User: The target is the phosphonate C-P lyase system protein PhnG, from Desulfobulbaceae.

Target sequence: MQIKRENLNDLLQEIAREDVQHLADRISRRAVIHILQHSTQHTLLVPVFDPVSQSRFYSGEALVTSAVVQVNGCNGWAMVMDDQPELALAIAVLDGAWGAVLFREDIARLVQQGIRSRTLTRQRQQNEVAATEVNFDLL

Starting minibinder: DSDDDDDEEAEEMLAEVRKQLRKDIKKAQKRIKKASPEERRIFVKSLAKLQGEIKDEYGDKLDMAEVFEMLLELVEAIAAEGQ

This is the structural model for those sequences.
């Protein structure tokens, strides 16, 4: 499976926060890091439409934290769920490092960790469906 | 200098990206049926994926900080339209 940079932000949030932060610290010691936007909280309005009542109302907001950096001149970006300023900065550093072709092997290891976790979840769900089909043999 | 054509192409790409983001953000909002914590996570992940897709496709050609600001503006504008 090819690791796509567009999926880094999502996959890195599936991994233990400490592992992501540790790698970001290692990168920061060996690369030139400029913070273009310090970790900043945003509130995203999530309108909910009820098709039965045909009305719309605010029933939720999503709090996110974003950060923007440069790693050796390459832009890195992150947006993470909730108020997590350290994680947002760490993921932005990993994203920038990936673009700068730094620590890609280490980053890929963390991303594959996230892919394995998602794959195991999907396999469990798929096995439940497949077991049902096989047991009945209803073709 | 001779870079004027490149600047015009970049602005045309940004306009196309804005159209694409607006459409996809609206689609992501339609998937949200309740404001549960899980559905908020799905929405945030969808937005982050959209930014990542643009970065993968246009990252060498566009200012990605500008694209991110555009995404945030569109989310707010579309949410305000839903009022």
């Amino acid at each position: 499976m090819q690791i796509k940079r567009e999926n880094l932000n999502d996959l890195l949030q599936e991994i233990a926060r400490e592992d992501v932060q540790h790698l970001a610290d290692r990168i920061s010691r060996r690369a030139v890091i400029h913070i273009l936007q310090h970790s900043t909280q945003h509130t995203l309005l999530v309108p909910v439409f009820d098709p039965v009542s045909q009305s719309r109302f605010y029933s939720g907001e999503a709090l996110v934290t974003s950060a923007v950096v440069q790693v050796n001149g390459c832009n890195g970006w992150a947006m993470v769920m909730d108020d997590q300023p350290e994680l947002a900065l760490a993921i932005a550093v990993l994203d920038g490092a990936w673009g700068a072709v730094l620590f890609r092997e280490d980053i890929a290891r963390l991303v594959q960790q996230g892919i394995r976790s998602r794959t195991l979840t999907r396999q469990r769900q798929q096995n439940e469906v497949a077991a049902t089909e096989v047991n009945f043999d209803l073709l | 200098d001779s870079d004027d054509d490149d600047d015009e192409e970049a602005e045309e790409m940004l306009a196309e990206v804005r159209k694409q983001l607006r459409k996809d953000i609206k689609k992501a909002q339609k998937r949200i049926k309740k404001a549960s914590p899980e559905e908020r996570r799905i929405f945030v992940k969808s937005l982050a994926k959209l930014q990542g897709e643009i970065k993968d496709e246009y990252g060498d050609k566009l200012d990605m900080a500008e694209v991110f600001e555009m995404l945030l503006e569109l989310v707010e504008a579309i949410a305000a339209e839903g009022q």

Expert: All structures and binding effects here come from computation rather than measurement.

User: Does R40H/A48S/G52A in the binder compromise recognition of the target?

Expert: Yes, predicted recognition is compromised. The binder's R40 originally hydrogen-bonds to the backbone of target E61, A48 rests against target N9 and W77, and G52 grazes target E6. The mutant cannot be placed reliably, so its contacts are unknown, but histidine may be too short to replace arginine.

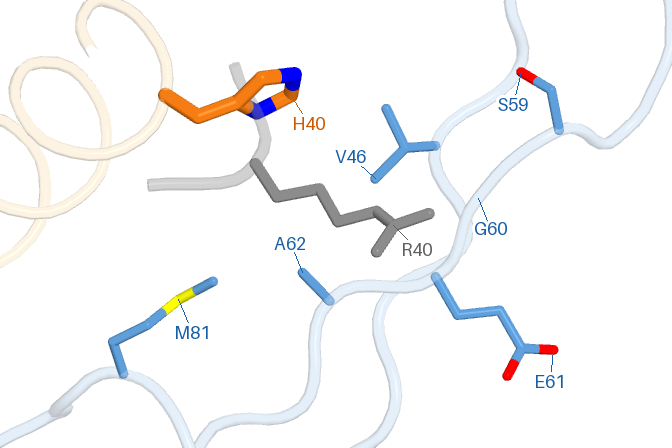
R40H overlaid on the earlier pose near target E61 and A62, with the old side chain gray, the new one orange and target residues blue. Dashes in these pictures mark polar contacts in a single prediction; a bond that most other predictions lack is treated as absent in the text.

User: Does the F43L/G82M mutant hold on to the target more tightly?

Expert: Seemingly not; its predicted grip loosens. Binder F43 leans on target V46, while G82 has no lasting partner. The mutant's position is uncertain, though leucine may cover that valine less well than an aromatic ring.

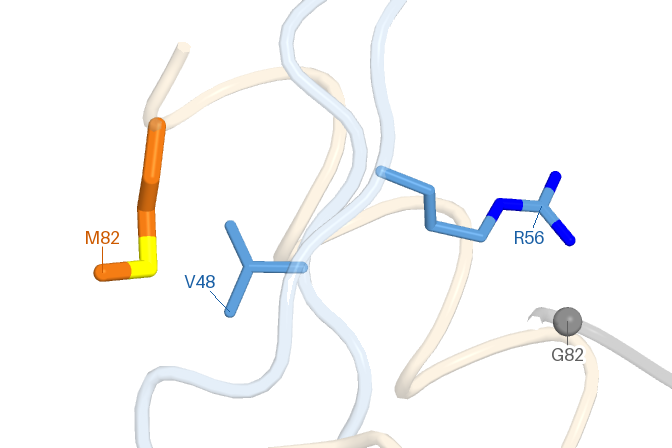
G82M overlaid on the earlier pose near target V48 and R56.

User: Might R41F/K49R/E53D be expected to bind more poorly?

Expert: Yes, poorer binding is expected. Binder R41 lies against target M81, K49 brushes target E6 and N7, and E53 makes a backbone hydrogen bond to E6 despite their matching charges. No dependable arrangement emerges for the mutant, leaving the cause open.

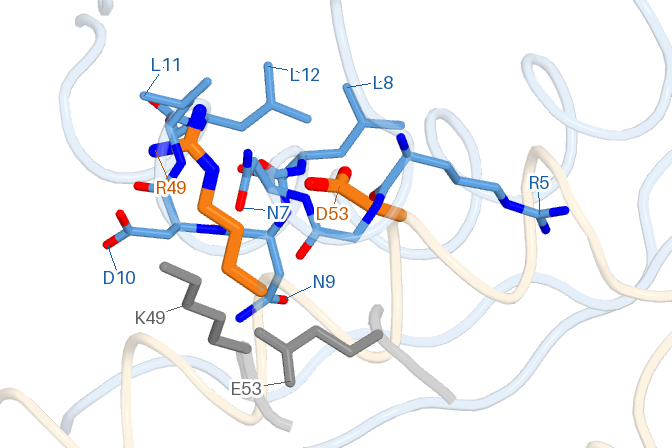
E53D and K49R overlaid on the earlier pose near target E6 and N7.

User: Does A48S/E81M compromise recognition?

Expert: Yes, recognition is predicted to suffer, and the binding mode is again unclear. Binder E81 has no stable contact to lose, which casts suspicion on A48S: a hydroxyl may suit the spot beside target W77 less well than alanine's methyl.

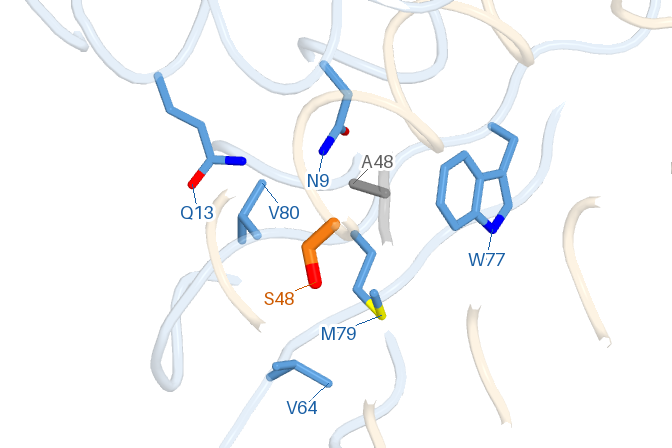
A48S overlaid on the earlier pose near target N9 and W77.

User: Does R40N/R41I/V44M hold on more tightly?

Expert: Seemingly not; the modelled grip loosens. These mutations replace the binder side chains that meet target E61, A62, V64 and M81. Disturbing that whole patch could be costly, but the mutant has no trustworthy placement to show how.

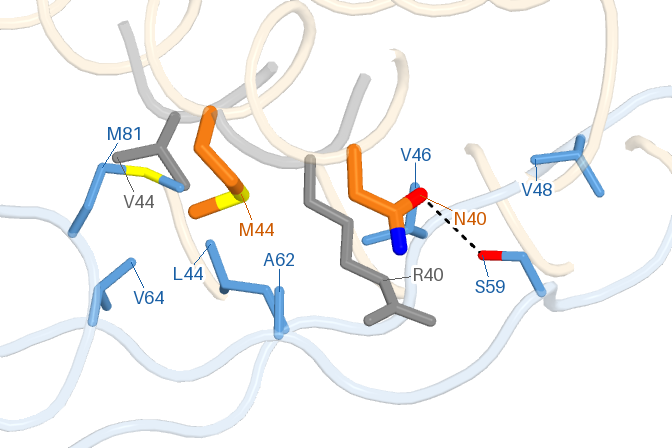
V44M and R40N near target A62, V64 and M81.

User: Might A48T/K49L be expected to bind more poorly?

Expert: Yes, it should bind more poorly, and where it sits is uncertain. Threonine, like serine, brings bulk and a hydroxyl to alanine's place by target N9 and W77. Binder K49 also loses its charge near target E6, so either mutation could matter.

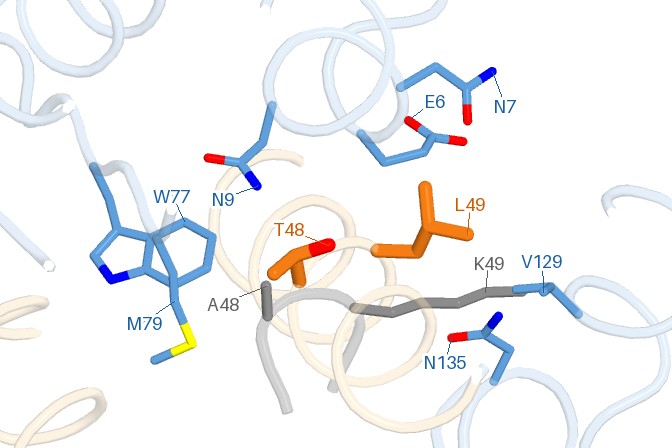
A48T and K49L near target E6, N9 and W77.

User: Does Q51M/K55N compromise recognition?

Expert: No, predicted recognition improves. Binder M51 keeps glutamine's contact with target W77, using a more hydrophobic side chain. K55 forms a salt bridge with target D95 but sits close to the positive target R5; N55 instead hydrogen-bonds to D95 and touches W77. Relieving that repulsion may help. This mutant replaces the start as the working design.

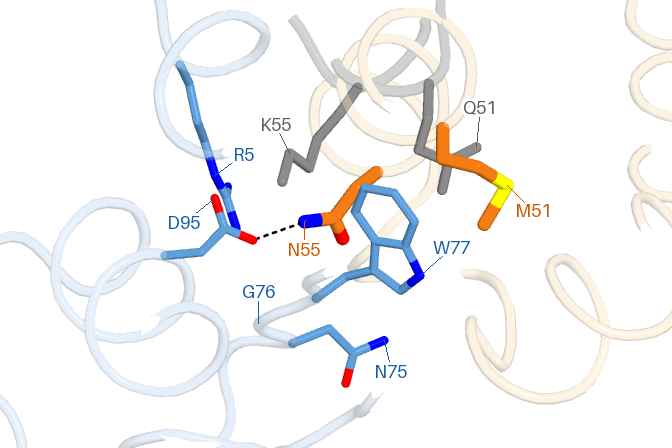
K55N and Q51M near target R5, W77 and D95.

User: Does P37R/K45E/F68T hold on more tightly?

Expert: Seemingly yes, according to the prediction. Binder T68 trades phenylalanine's contacts with target H42, S66 and M79 for a hydrogen bond to W77. K45E gives up salt bridges with target D10 and E14 and puts like charges together at D10, but turns repulsion from target R118 into a salt bridge. Binder position 37 has no regular partner before or after. The credit cannot be divided, and all three mutations join the working design.

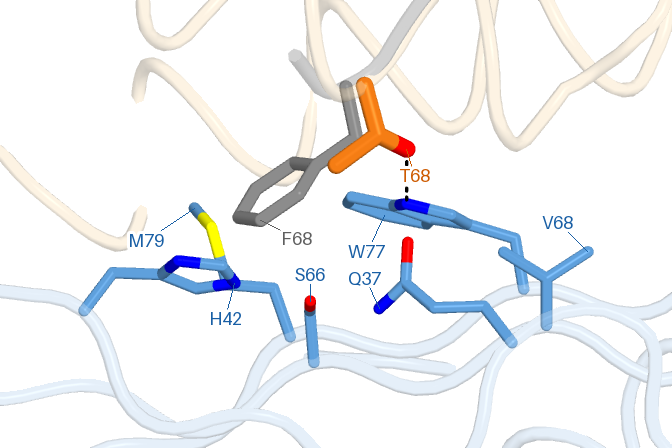
F68T near target H42, S66, W77 and M79.

User: Might L47F/N55L be expected to bind more poorly?

Expert: Yes, weaker binding is expected. Binder F47 meets target L44 just as leucine does. L55 lies against target R5 and cannot make asparagine's hydrogen bond to target D95, a plausible cost. The working design stays as it is.

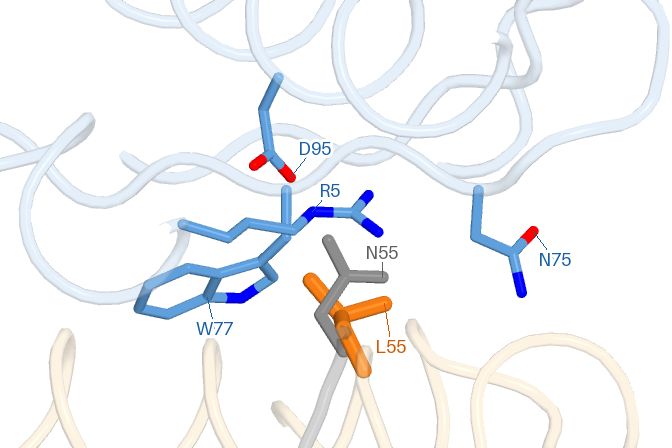
N55L near target R5 and D95.

User: Does E38Q/E76Q compromise recognition?

Expert: No, predicted recognition is about the same. Light touches become firmer, with binder Q38 hydrogen-bonding to target Q125 and Q76 settling against target L45. These contacts apparently add little, and neither mutation is kept.

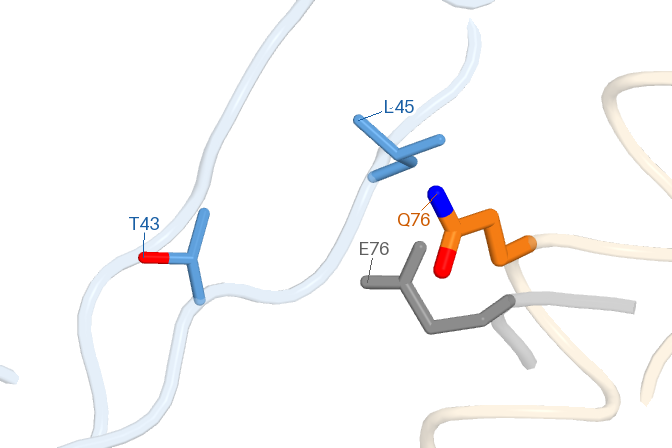
E76Q near target T43 and L45.

User: Does Q29M/V44M/E45K hold on more tightly?

Expert: Seemingly not; its computed grip loosens. Binder M29 still meets target P47, but the backbone hydrogen bond to target R56 goes. M44 spreads beyond target V64 and M81 to M79 and V80, possibly crowding them. K45 regains its salt bridge with target D10 while again facing the like charge of R118. None is carried forward.

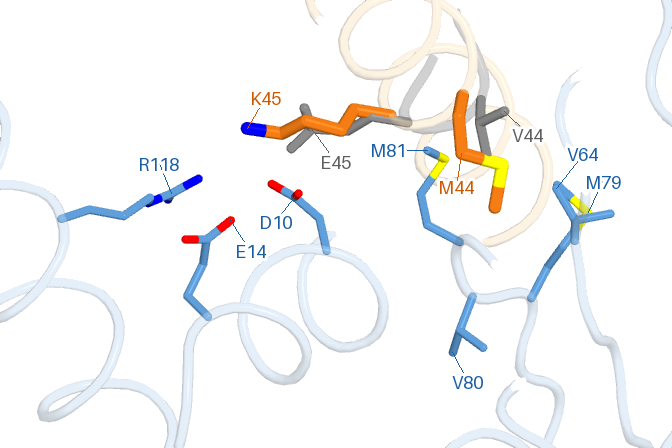
V44M and E45K near target D10, M79, M81 and R118.

User: Might R40K/G52A be expected to bind more poorly?

Expert: No; it should bind better. Binder K40 preserves the hydrogen bond to the backbone of target E61 and lies along that residue, suggesting that a long, basic side chain suits the site. A52 meets target E6 more fully than glycine and may steady its own helix. Binder D56 also gains a salt bridge with target R5. Both mutations enter the working design.

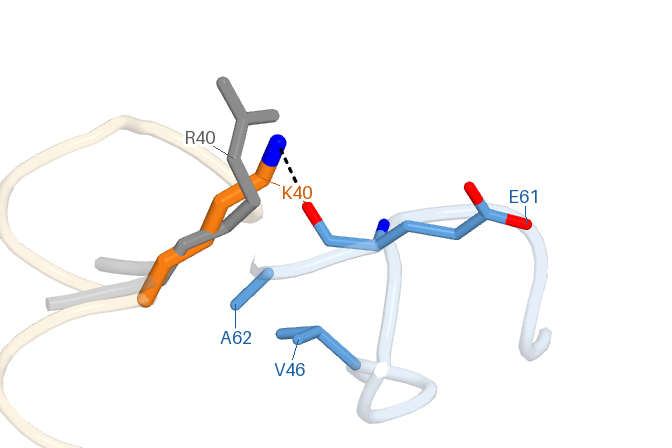
R40K near target V46, E61 and A62.

User: Does Q29N/A52L compromise recognition?

Expert: No, recognition is essentially unaffected in the prediction. The shorter binder N29 loses glutamine's contacts with target P47, R56 and Y58, while L52 extends from target E6 to R5, N9 and W77. Loss and gain may cancel, and the working design is unchanged.

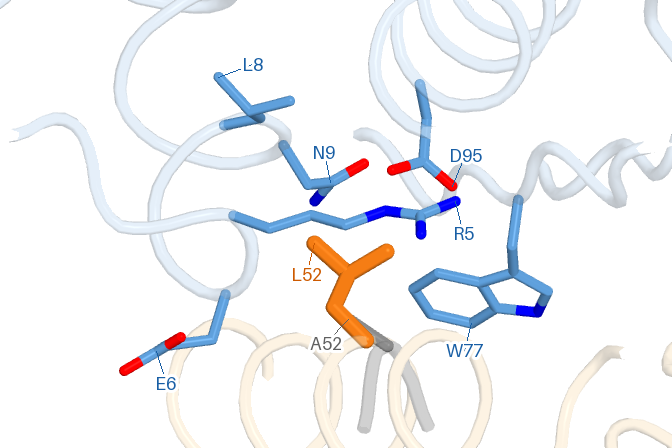
A52L near target R5, E6, N9 and W77.

User: Does I32V/M51K/A52V hold on more tightly?

Expert: Seemingly not; a looser grip is predicted. Binder V32 shifts from target P47 to V46 and loses a backbone hydrogen bond to R56. K51 still meets target W77, but brings a charge where methionine offers a nonpolar surface, which may be unfavorable. V52, like alanine, reaches only target E6. The mutant is set aside.

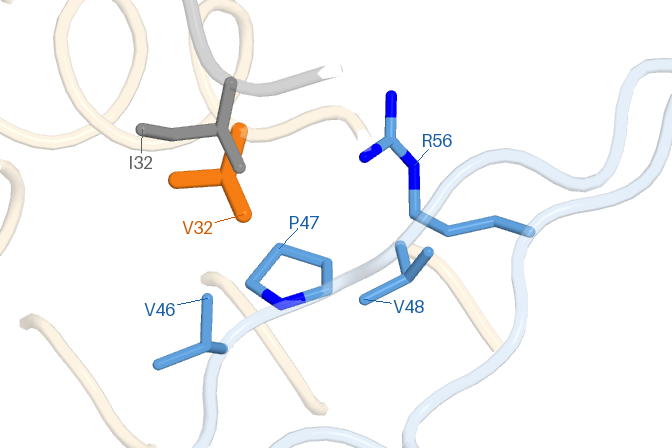
I32V near target V46, P47 and R56.

User: Might A52I/M64I be expected to bind more poorly?

Expert: No; better binding is expected. Binder I52 reaches target R5 and W77 as well as E6, whereas I64 only skims target V68 and W77, where methionine sits more snugly. Binder N55 gains a hydrogen bond to target N75. Broader coverage at 52 may contribute, though leucine's similar reach brings no net gain alongside Q29N. This becomes the working design.

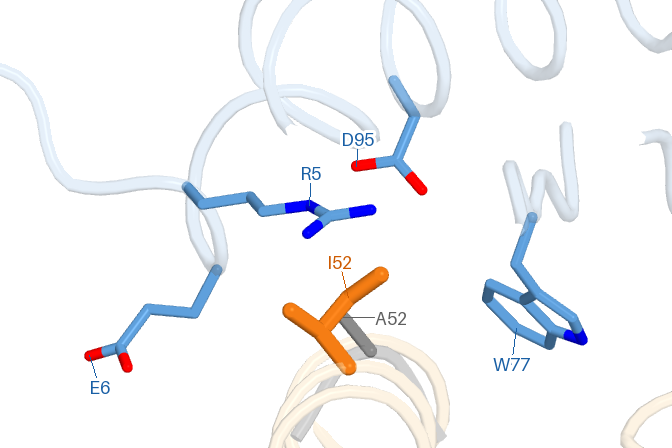
A52I near target R5, E6 and W77.

User: Does Q29M/A35P/I52A compromise recognition?

Expert: No, modelled recognition improves. Binder M29 keeps the contact with target P47, P35 only grazes target V48 and G60, much as alanine does, and A52 retreats to target E6 alone. The contacts do not explain the gain, although proline might stiffen the binder's loop. Bulk at 52 appears dispensable, and all three mutations pass into the working design.

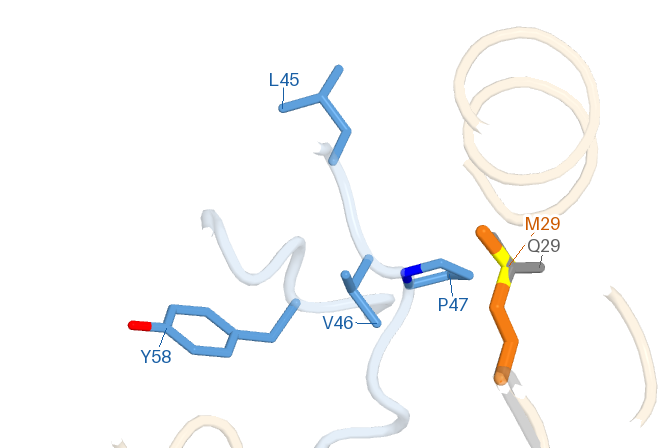
Q29M near target P47 and Y58.

User: Does I32T/E45Q hold on more tightly?

Expert: Seemingly not; its predicted grip weakens. Binder Q45 removes the like-charge pairing with target D10 and adds hydrogen bonds to target N7 and the E6 backbone. However, the smaller, polar T32 only brushes target V46, which isoleucine rests against. That loss may outweigh the new bonds, and neither mutation stays.

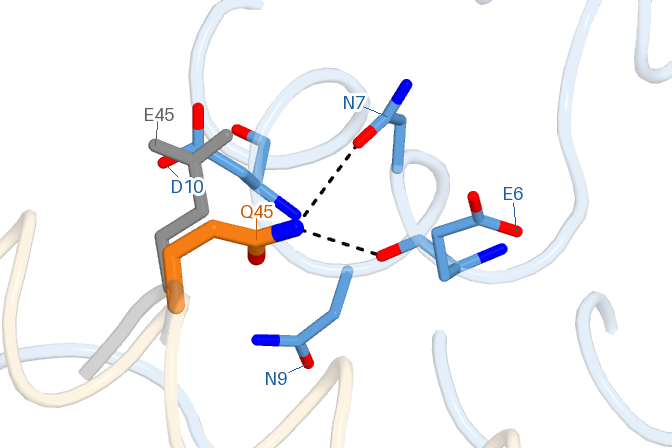
E45Q near target E6, N7 and D10.

User: Might V44F/L47I/N55L be expected to bind more poorly?

Expert: Yes, poorer binding is expected. Binder F44 spreads from target M79 and M81 to Q13, L44, V64 and V80, and I47 moves onto target L44. L55 exchanges the hydrogen bond to target N75 for contact with W77. Elsewhere, binder I32 leaves target V46 and R37 loses its salt bridge with target D82. The large ring may shift the binder, or the missing hydrogen bond may matter. The working design stands.

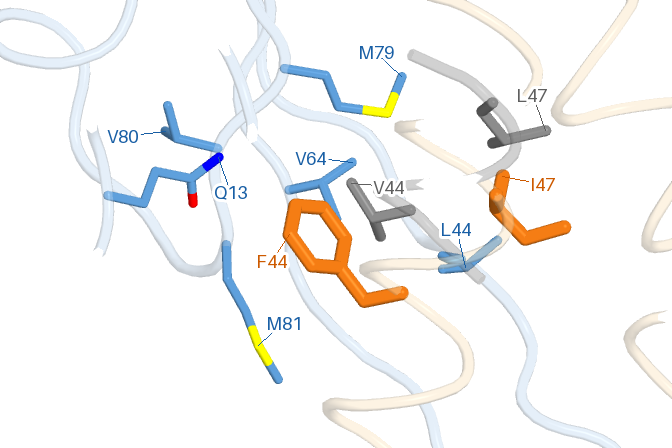
V44F and L47I near target L44, V64, M79 and M81.

User: Which design is best overall?

Expert: The one that emerges from Q29M/A35P/I52A. It is predicted to bind far better than the start, with a confidently modelled interface, and carries Q29M/A35P/P37R/R40K/K45E/Q51M/G52A/K55N/M64I/F68T.

Final sequence: DSDDDDDEEAEEMLAEVRKQLRKDIKKAMKRIKKPSREEKRIFVESLAKLMAEINDEYGDKLDIAEVTEMLLELVEAIAAEGQ

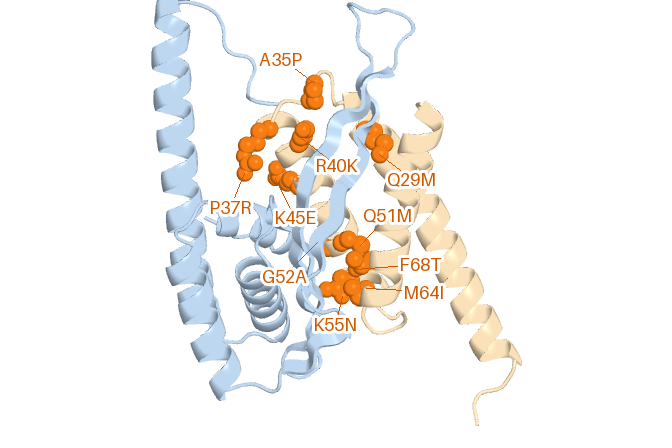
The final complex, with the target pale blue, the binder pale orange and side chains that differ from the start as orange spheres.

User: What does this target want from a binder?

Expert: The predictions favor nonpolar side chains of the right size against the target's strands. The binder's second helix carries much of the interface: F43 on target V46, a compact V44 on M79 and M81, and a small A48 and an uncharged M51 on W77. Binder M29 and I32 cover target P47 and V46, while the third helix places I64, L72, V75 and A79 against target V68, H42, L44 and L45, respectively.

Polar contacts complete the favored design: binder K40 reaches the backbone of target E61, N55 bonds to N75, and T68 to W77, while binder R37 and R41 pair with target D82 and D10. Glutamate is retained at binder position 45, though its charge environment is mixed, and alanine suffices at 52.

The predictions argue against larger residues at binder position 44, hydroxyls at 48, shorter side chains at 32 or 40, replacing L47, lysine at 51 and leucine at 55. These are inferences, since every mutant combines several changes, and extra contacts alone do not reliably improve predicted binding.